The target is a putative quinol monooxygenase from Sphingomonadales.

Target sequence: MAALGKIMEEEHPHYGLIGQIIAQPGQRAALAAILTESRARMPGNFVYLVGEDTANPDALWVVELWADRQAHAASLDLPQVAAAIDRGRPLIAGFGTRAEFTPVIDAPA

Starting minibinder sequence: SLADRLVNRAERIVREVLESDDPEDIDFEIVLWLLESYLAGLPDKESPAYRIIERLYRRIRRRLRRRRRR

The two are predicted to dock like this:
Amino acid sequence: MAALGKIMEEEHPHYGLIGQIIAQPGQRAALAAILTESRARMPGNFVYLVGEDTANPDALWVVELWADRQAHAASLDLPQVAAAIDRGRPLIAGFGTRAEFTPVIDAPA
Amino acid sequence: SLADRLVNRAERIVREVLESDDPEDIDFEIVLWLLESYLAGLPDKESPAYRIIERLYRRIRRRLRRRRRR
Repeated sequence: MAALGKIMEEEHPHYGLIGQIIAQPGQRAALAAILTESRARMPGNFVYLVGEDTANPDALWVVELWADRQAHAASLDLPQVAAAIDRGRPLIAGFGTRAEFTPVIDAPA
Repeated sequence: SLADRLVNRAERIVREVLESDDPEDIDFEIVLWLLESYLAGLPDKESPAYRIIERLYRRIRRRLRRRRRR
């Protein structure tokens, strides 16, 4: 019946993070593709968004929403995520700011 | 357990970077980024897993600082 759907409607993310990854010159698009591939069906993930910084042509933003901190940490143990990190490593020139936050969720209407 | 898996992965990535032939500063920075995420996922800072990963984090951080002084 609808009881399961109501339980799922109350699930929401409790952990968010945003970080900046700086690509090697000319490699931002390739790095973005690697970051987004193999990201389907990460348990506890609500949002995984990669954005290209409008001012710095080498910078990428990664915005993530997770059920909790443990879900995010567990995702980094997934084989496909570890493989993506390995493939992306030579394209990374550095990291920018990293911030964590607790999502503020408004009740649905 | 998640804690056991995170310790195993932390030990592996640290070993790999320390045993790497001609590593770059970015290789150490990536390891630090991952270890920070593992620590964030372990809420009990007194747990053995947390202490092990924190020790690995400090080791890599010290190594990177020494490299940059040279």

All structures and binding outcomes described here are predictions from a computational model, and none comes from an experiment.

## Design 1: I26V

The substitution I26V, in the binder's second helix, leaves predicted binding about the same. Isoleucine rests against I92 in a target loop, and valine, one carbon smaller, keeps that hydrophobic contact. The starting sequence remains the parent sequence.

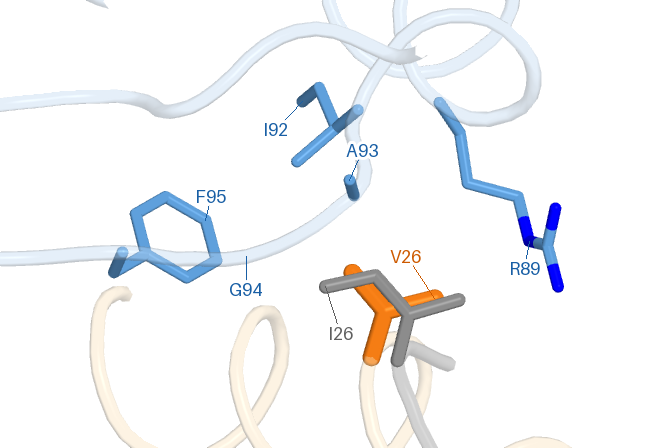
I26V beside target I92 and F95, with the old side chain gray, the new one orange and target residues blue. Dashes in these pictures mark polar contacts in a single prediction; the discussion ignores those that don't recur across predictions.

## Design 2: W33M

W33M, also in the second helix, is predicted to weaken binding severely. The tryptophan lies against the target's strand residues F95 and R98 and makes a backbone hydrogen bond with R98. With methionine, the model finds no convincing bound arrangement. A flexible chain probably cannot replace the broad ring, which suits both an aromatic neighbor and the flat face of an arginine.

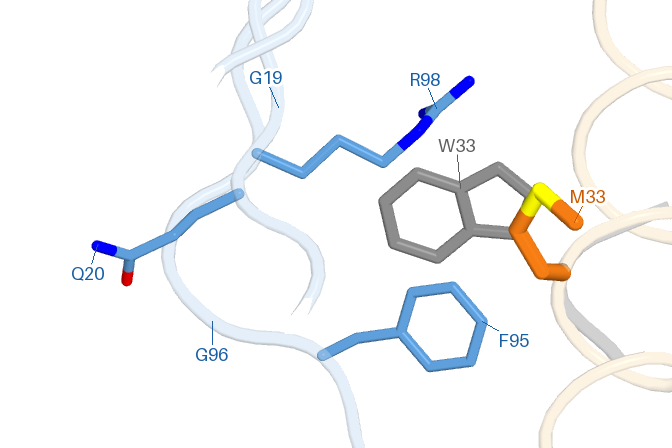
W33M with target F95 and R98.

## Design 3: G41N

With G41N in the second helix, the modelled interface deteriorates. Glycine only grazes the target helix at R69, Q70 and A73. Asparagine hydrogen-bonds to target H72 and presses on A73, and binder A40 gains a backbone hydrogen bond to target R69. However, binder L2 loses its contacts with target Q70 and A74, suggesting that making room for a side chain shifts the binder.

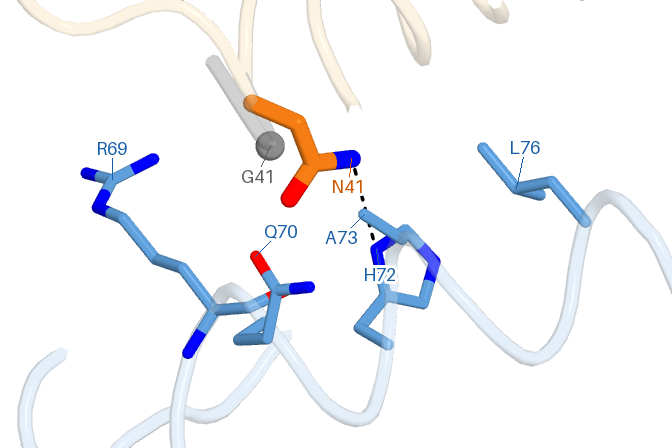
G41N with target R69, Q70, H72 and A73.

## Design 4: L6E

L6E, in the binder's first helix, is expected to hurt binding. Both side chains make only marginal contact with target A73, and binder E36 gains a contact with target R98, so the contacts do not explain the decline. The charge may sit poorly where leucine supported the binder's own fold.

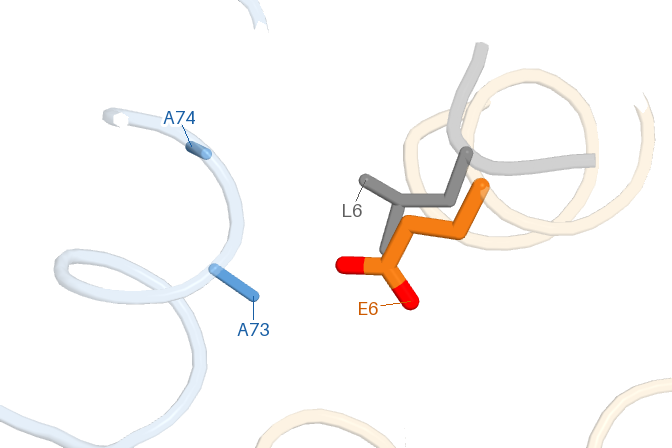
L6E near target A73 and A74.

## Design 5: W33N

The W33N design ranks far lower than the parent sequence. Tryptophan's contacts with target F95 and R98 give way to a complex the model cannot place reliably. Small, polar asparagine fares as poorly as nonpolar methionine, which points to the large aromatic surface as the feature that matters.

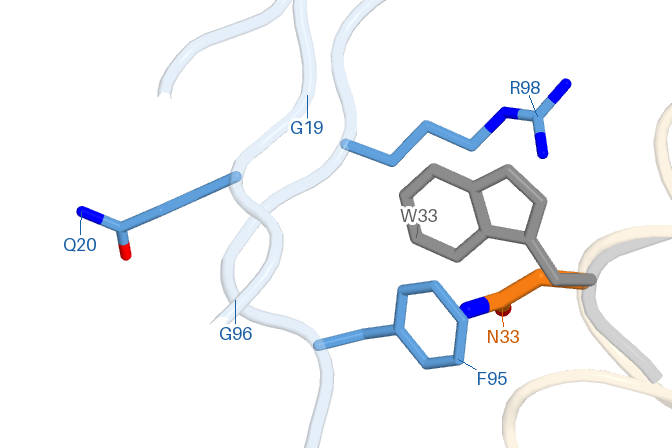
W33N, overlaid on the parent's pose, with target F95 and R98.

## Design 6: A40I

A40I, in the second helix, makes no appreciable difference to predicted binding. Alanine skims target Y15, R69 and E100, whereas isoleucine makes fuller contact with R69 and E100. Hydrophobic bulk may earn little against these charged neighbors, and the parent sequence keeps alanine.

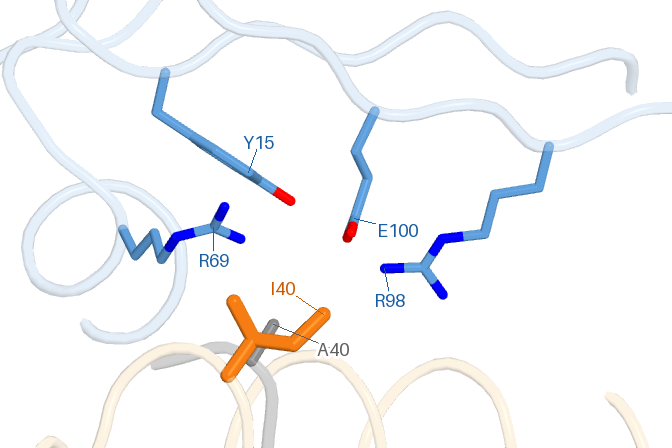
A40I with target Y15, R69 and E100.

## Design 7: S37T

S37T makes the design less likely to bind, by the model. The serine, in the second helix, hydrogen-bonds to target R98. Threonine gives up that bond and instead sits against H72, A73 and L76 of the target helix. Its additional methyl group plausibly crowds a place where the two proteins already come close.

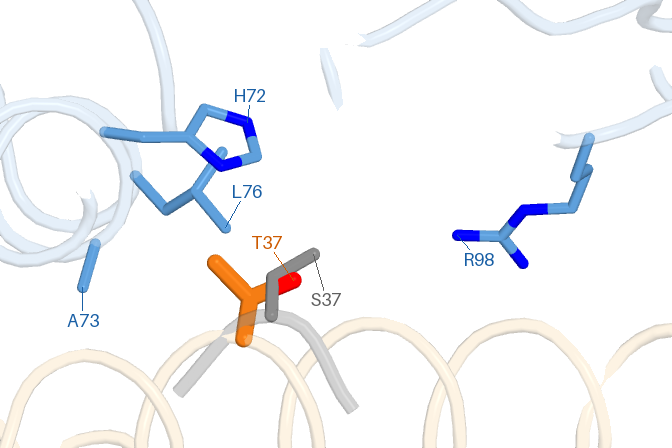
S37T with target H72, A73, L76 and R98.

## Design 8: G41Y

G41Y is predicted to weaken binding sharply. Glycine lies just within reach of target R69, Q70 and A73, and with tyrosine no dependable binding mode emerges. Since asparagine hurts and this larger residue hurts more, the likely cause is a lack of space against the target helix.

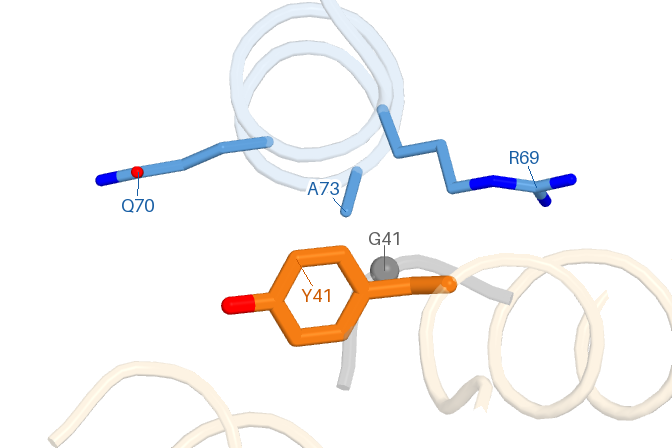
G41Y with target R69, Q70 and A73.

## Design 9: E29V

With E29V in the second helix, the design ranks about level with the parent sequence. Glutamate and valine both lie against target F95. The contact apparently needs only some aliphatic surface, which either can supply. Glutamate is retained.

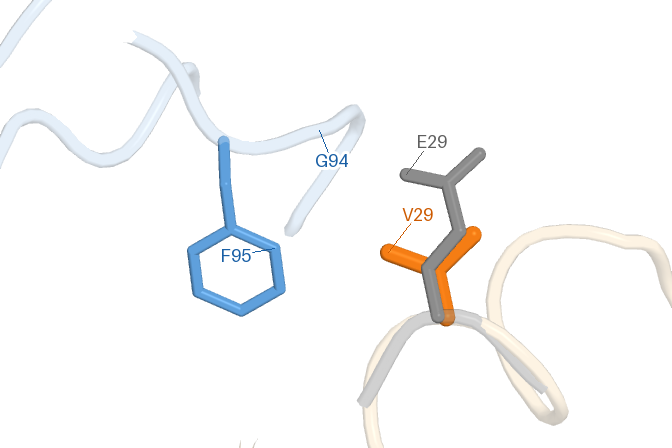
E29V with target G94 and F95.

## Design 10: I26Y

The modelled interface deteriorates with I26Y. Tyrosine keeps isoleucine's contact with target I92 and extends to A93, while binder I30 also comes to rest on I92. The added contacts do not account for the loss, though the site may suit a compact aliphatic group better than a long, rigid ring.

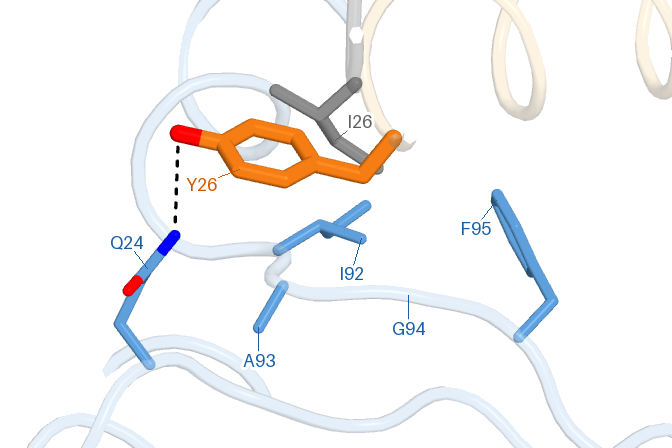
I26Y with target I92, A93 and F95.

## Design 11: L34I

L34I, in the second helix, is predicted to strengthen binding. Leucine bears on target L76, while isoleucine only brushes L76 and I85. Lighter contact is no obvious explanation for a gain. Isoleucine branches nearer the backbone and may let the helix settle more comfortably against these hydrophobic residues. This design becomes the parent sequence.

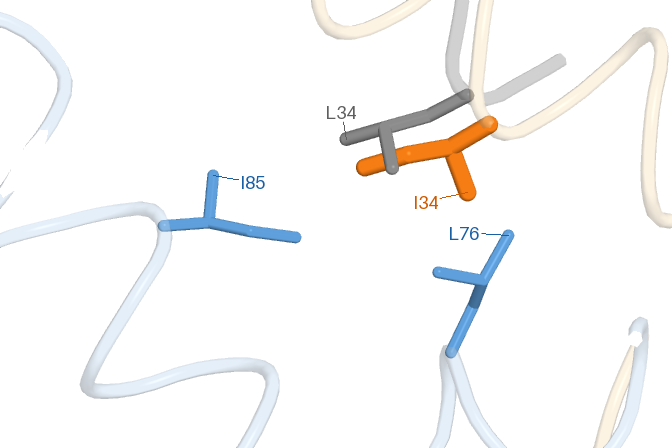
L34I with target L76 and I85.

## Design 12: A40W

A40W ranks lower than the new parent sequence. Alanine hardly reaches target R69 and E100. Tryptophan spreads over R98 and E100, and its backbone hydrogen-bonds to R69. Given that isoleucine is tolerated, the ring may be too large, or may shield charged groups that are better left in water.

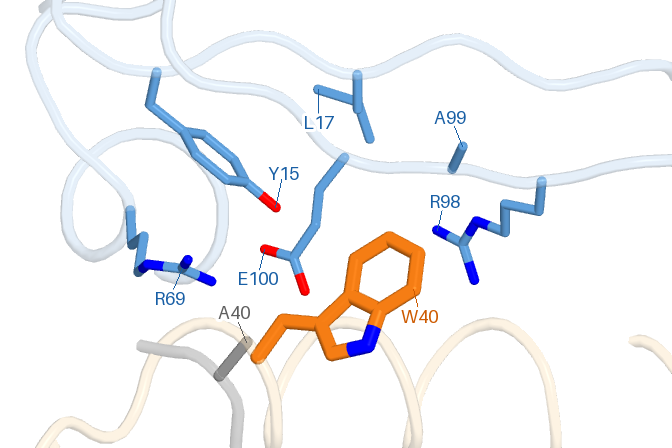
A40W with target R69, R98 and E100.

## Design 13: I34F

I34F is expected to hurt binding. Phenylalanine turns isoleucine's light touch on target L76 and I85 into firm packing. Both residues that press harder here, leucine and phenylalanine, rank below isoleucine, so fit seems to matter more than the amount of hydrophobic contact.

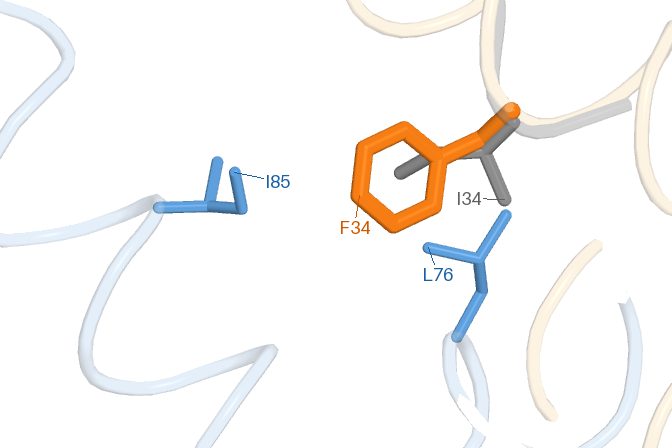
I34F with target L76 and I85.

## Design 14: I30R

With I30R, the design is much less likely to bind, by the model. Isoleucine, in the second helix, nestles against target R89 and F95, and the arginine variant has no well-defined position on the target. The substitution probably removes a hydrophobic anchor while putting a positive charge beside that of R89.

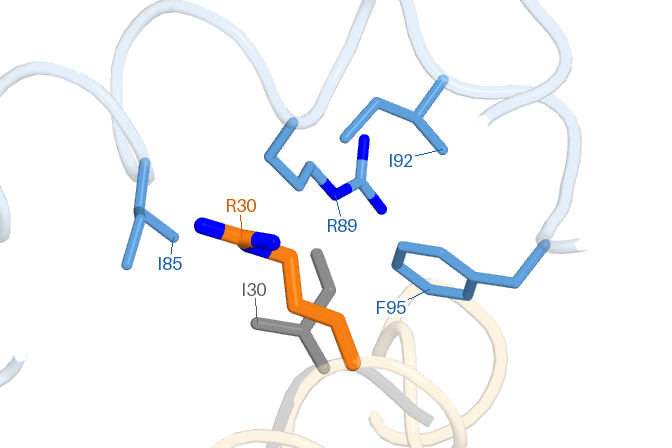
I30R, overlaid on the parent's pose, with target R89 and F95.

## Design 15: I26V

I26V, now made alongside I34, is predicted to strengthen binding. In this parent, isoleucine 26 contacts target I92, G94 and F95. Valine keeps only I92, and binder R9 gains a hydrogen bond to the backbone of target L76. The same substitution is neutral alongside L34, so the smaller side chain may help only once I34 has altered how the helix sits. V26 joins I34 in the parent sequence.

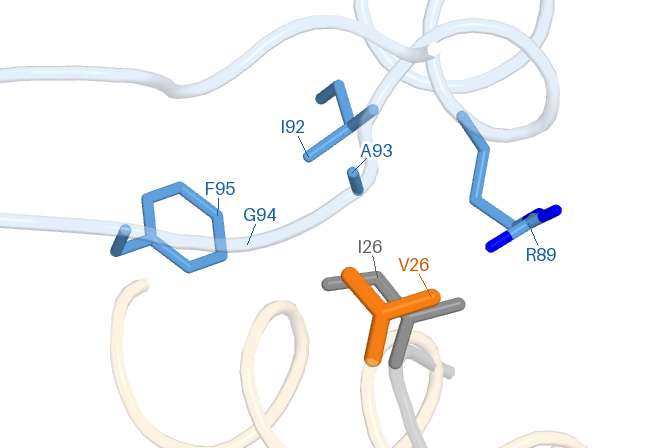
I26V with target I92, G94 and F95.

## Design 16: R5W

R5W, in the first helix, is expected to hurt binding badly. Arginine forms a salt bridge with target D77, and with tryptophan the model cannot settle on a bound structure. A bulky neutral ring cannot pair with the carboxylate, although this one substitution does not separate lost charge from added bulk.

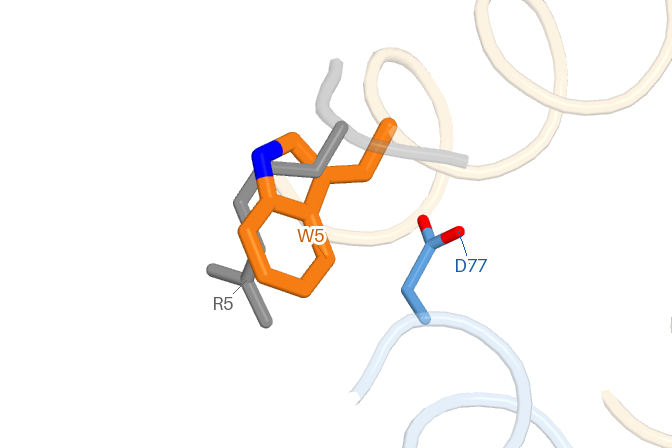
R5W with target D77.

## Design 17: S37G

The modelled interface improves with S37G. In this parent, serine no longer hydrogen-bonds to target R98 and only skirts H72, A73, L76 and R98, as glycine also does. Binder R9 loses its bond to the backbone of target L76, so the contacts offer no clear reason for the gain. Together with the decline for threonine, the result suggests that less bulk allows a better fit. G37 is carried into the parent sequence.

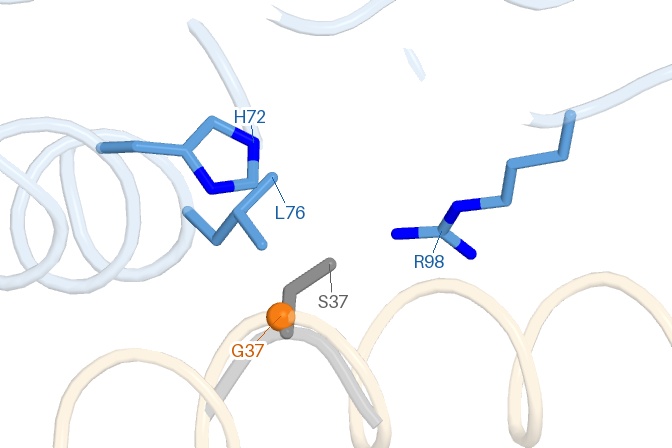
S37G with target H72, L76 and R98.

## Design 18: R12E

R12E, in the first helix, leaves the ranking essentially unchanged. Neither side chain makes a persistent contact with the target, which probably explains why the charge reversal matters so little. Arginine stays.

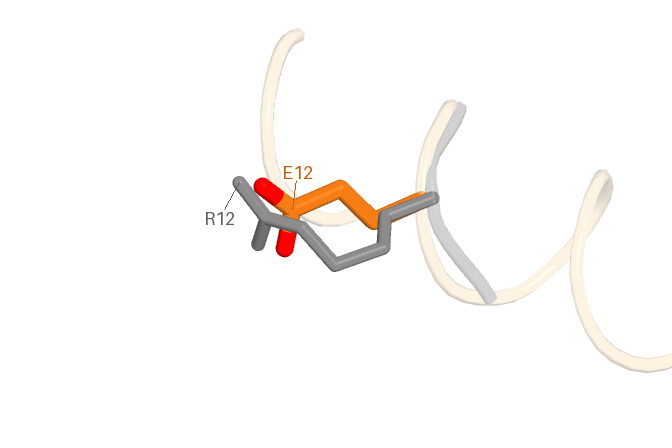
R12E, with no target residue near enough to be drawn.

## What the target asks of a binder

The best design carries I26V, L34I and S37G. It ranks far higher than the starting sequence, and its interface is predicted with confidence.

Final sequence: SLADRLVNRAERIVREVLESDDPEDVDFEIVLWILEGYLAGLPDKESPAYRIIERLYRRIRRRLRRRRRR

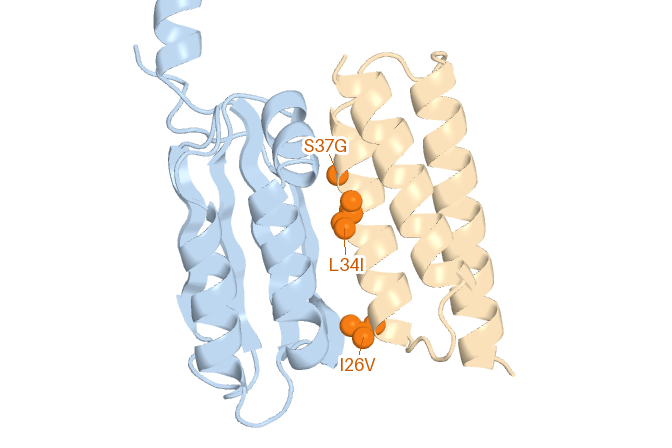
The final complex, with the target pale blue, the binder pale orange and side chains that differ from the start as orange spheres.

The predictions favor a second helix anchored by a large aromatic, W33, against target R98, and by an aliphatic residue, I30, against target R89 and F95. Compact branched side chains suit the neighboring positions, with V26 on target I92 and I34 on target I85. Glycine is preferred at binder positions 37 and 41, close to the target helix. On the first helix, the model favors arginine at position 5, paired with target D77, and leucine over glutamate at position 6.

The final model also pairs binder E24 and D27 with target R89, binder E36 with target R98, and binder Y38 with target L76, although no design tests these positions. Binder positions 12 and 29 tolerate the substitutions tried, and position 40 accepts isoleucine.

The predictions argue against replacing W33 or R5, placing a positive charge at 30, enlarging 37 or 41, and putting aromatic rings at 26, 34 or 40. On this target, additional contacts often accompany a lower rank, and all three predicted gains come from side chains of equal or smaller size.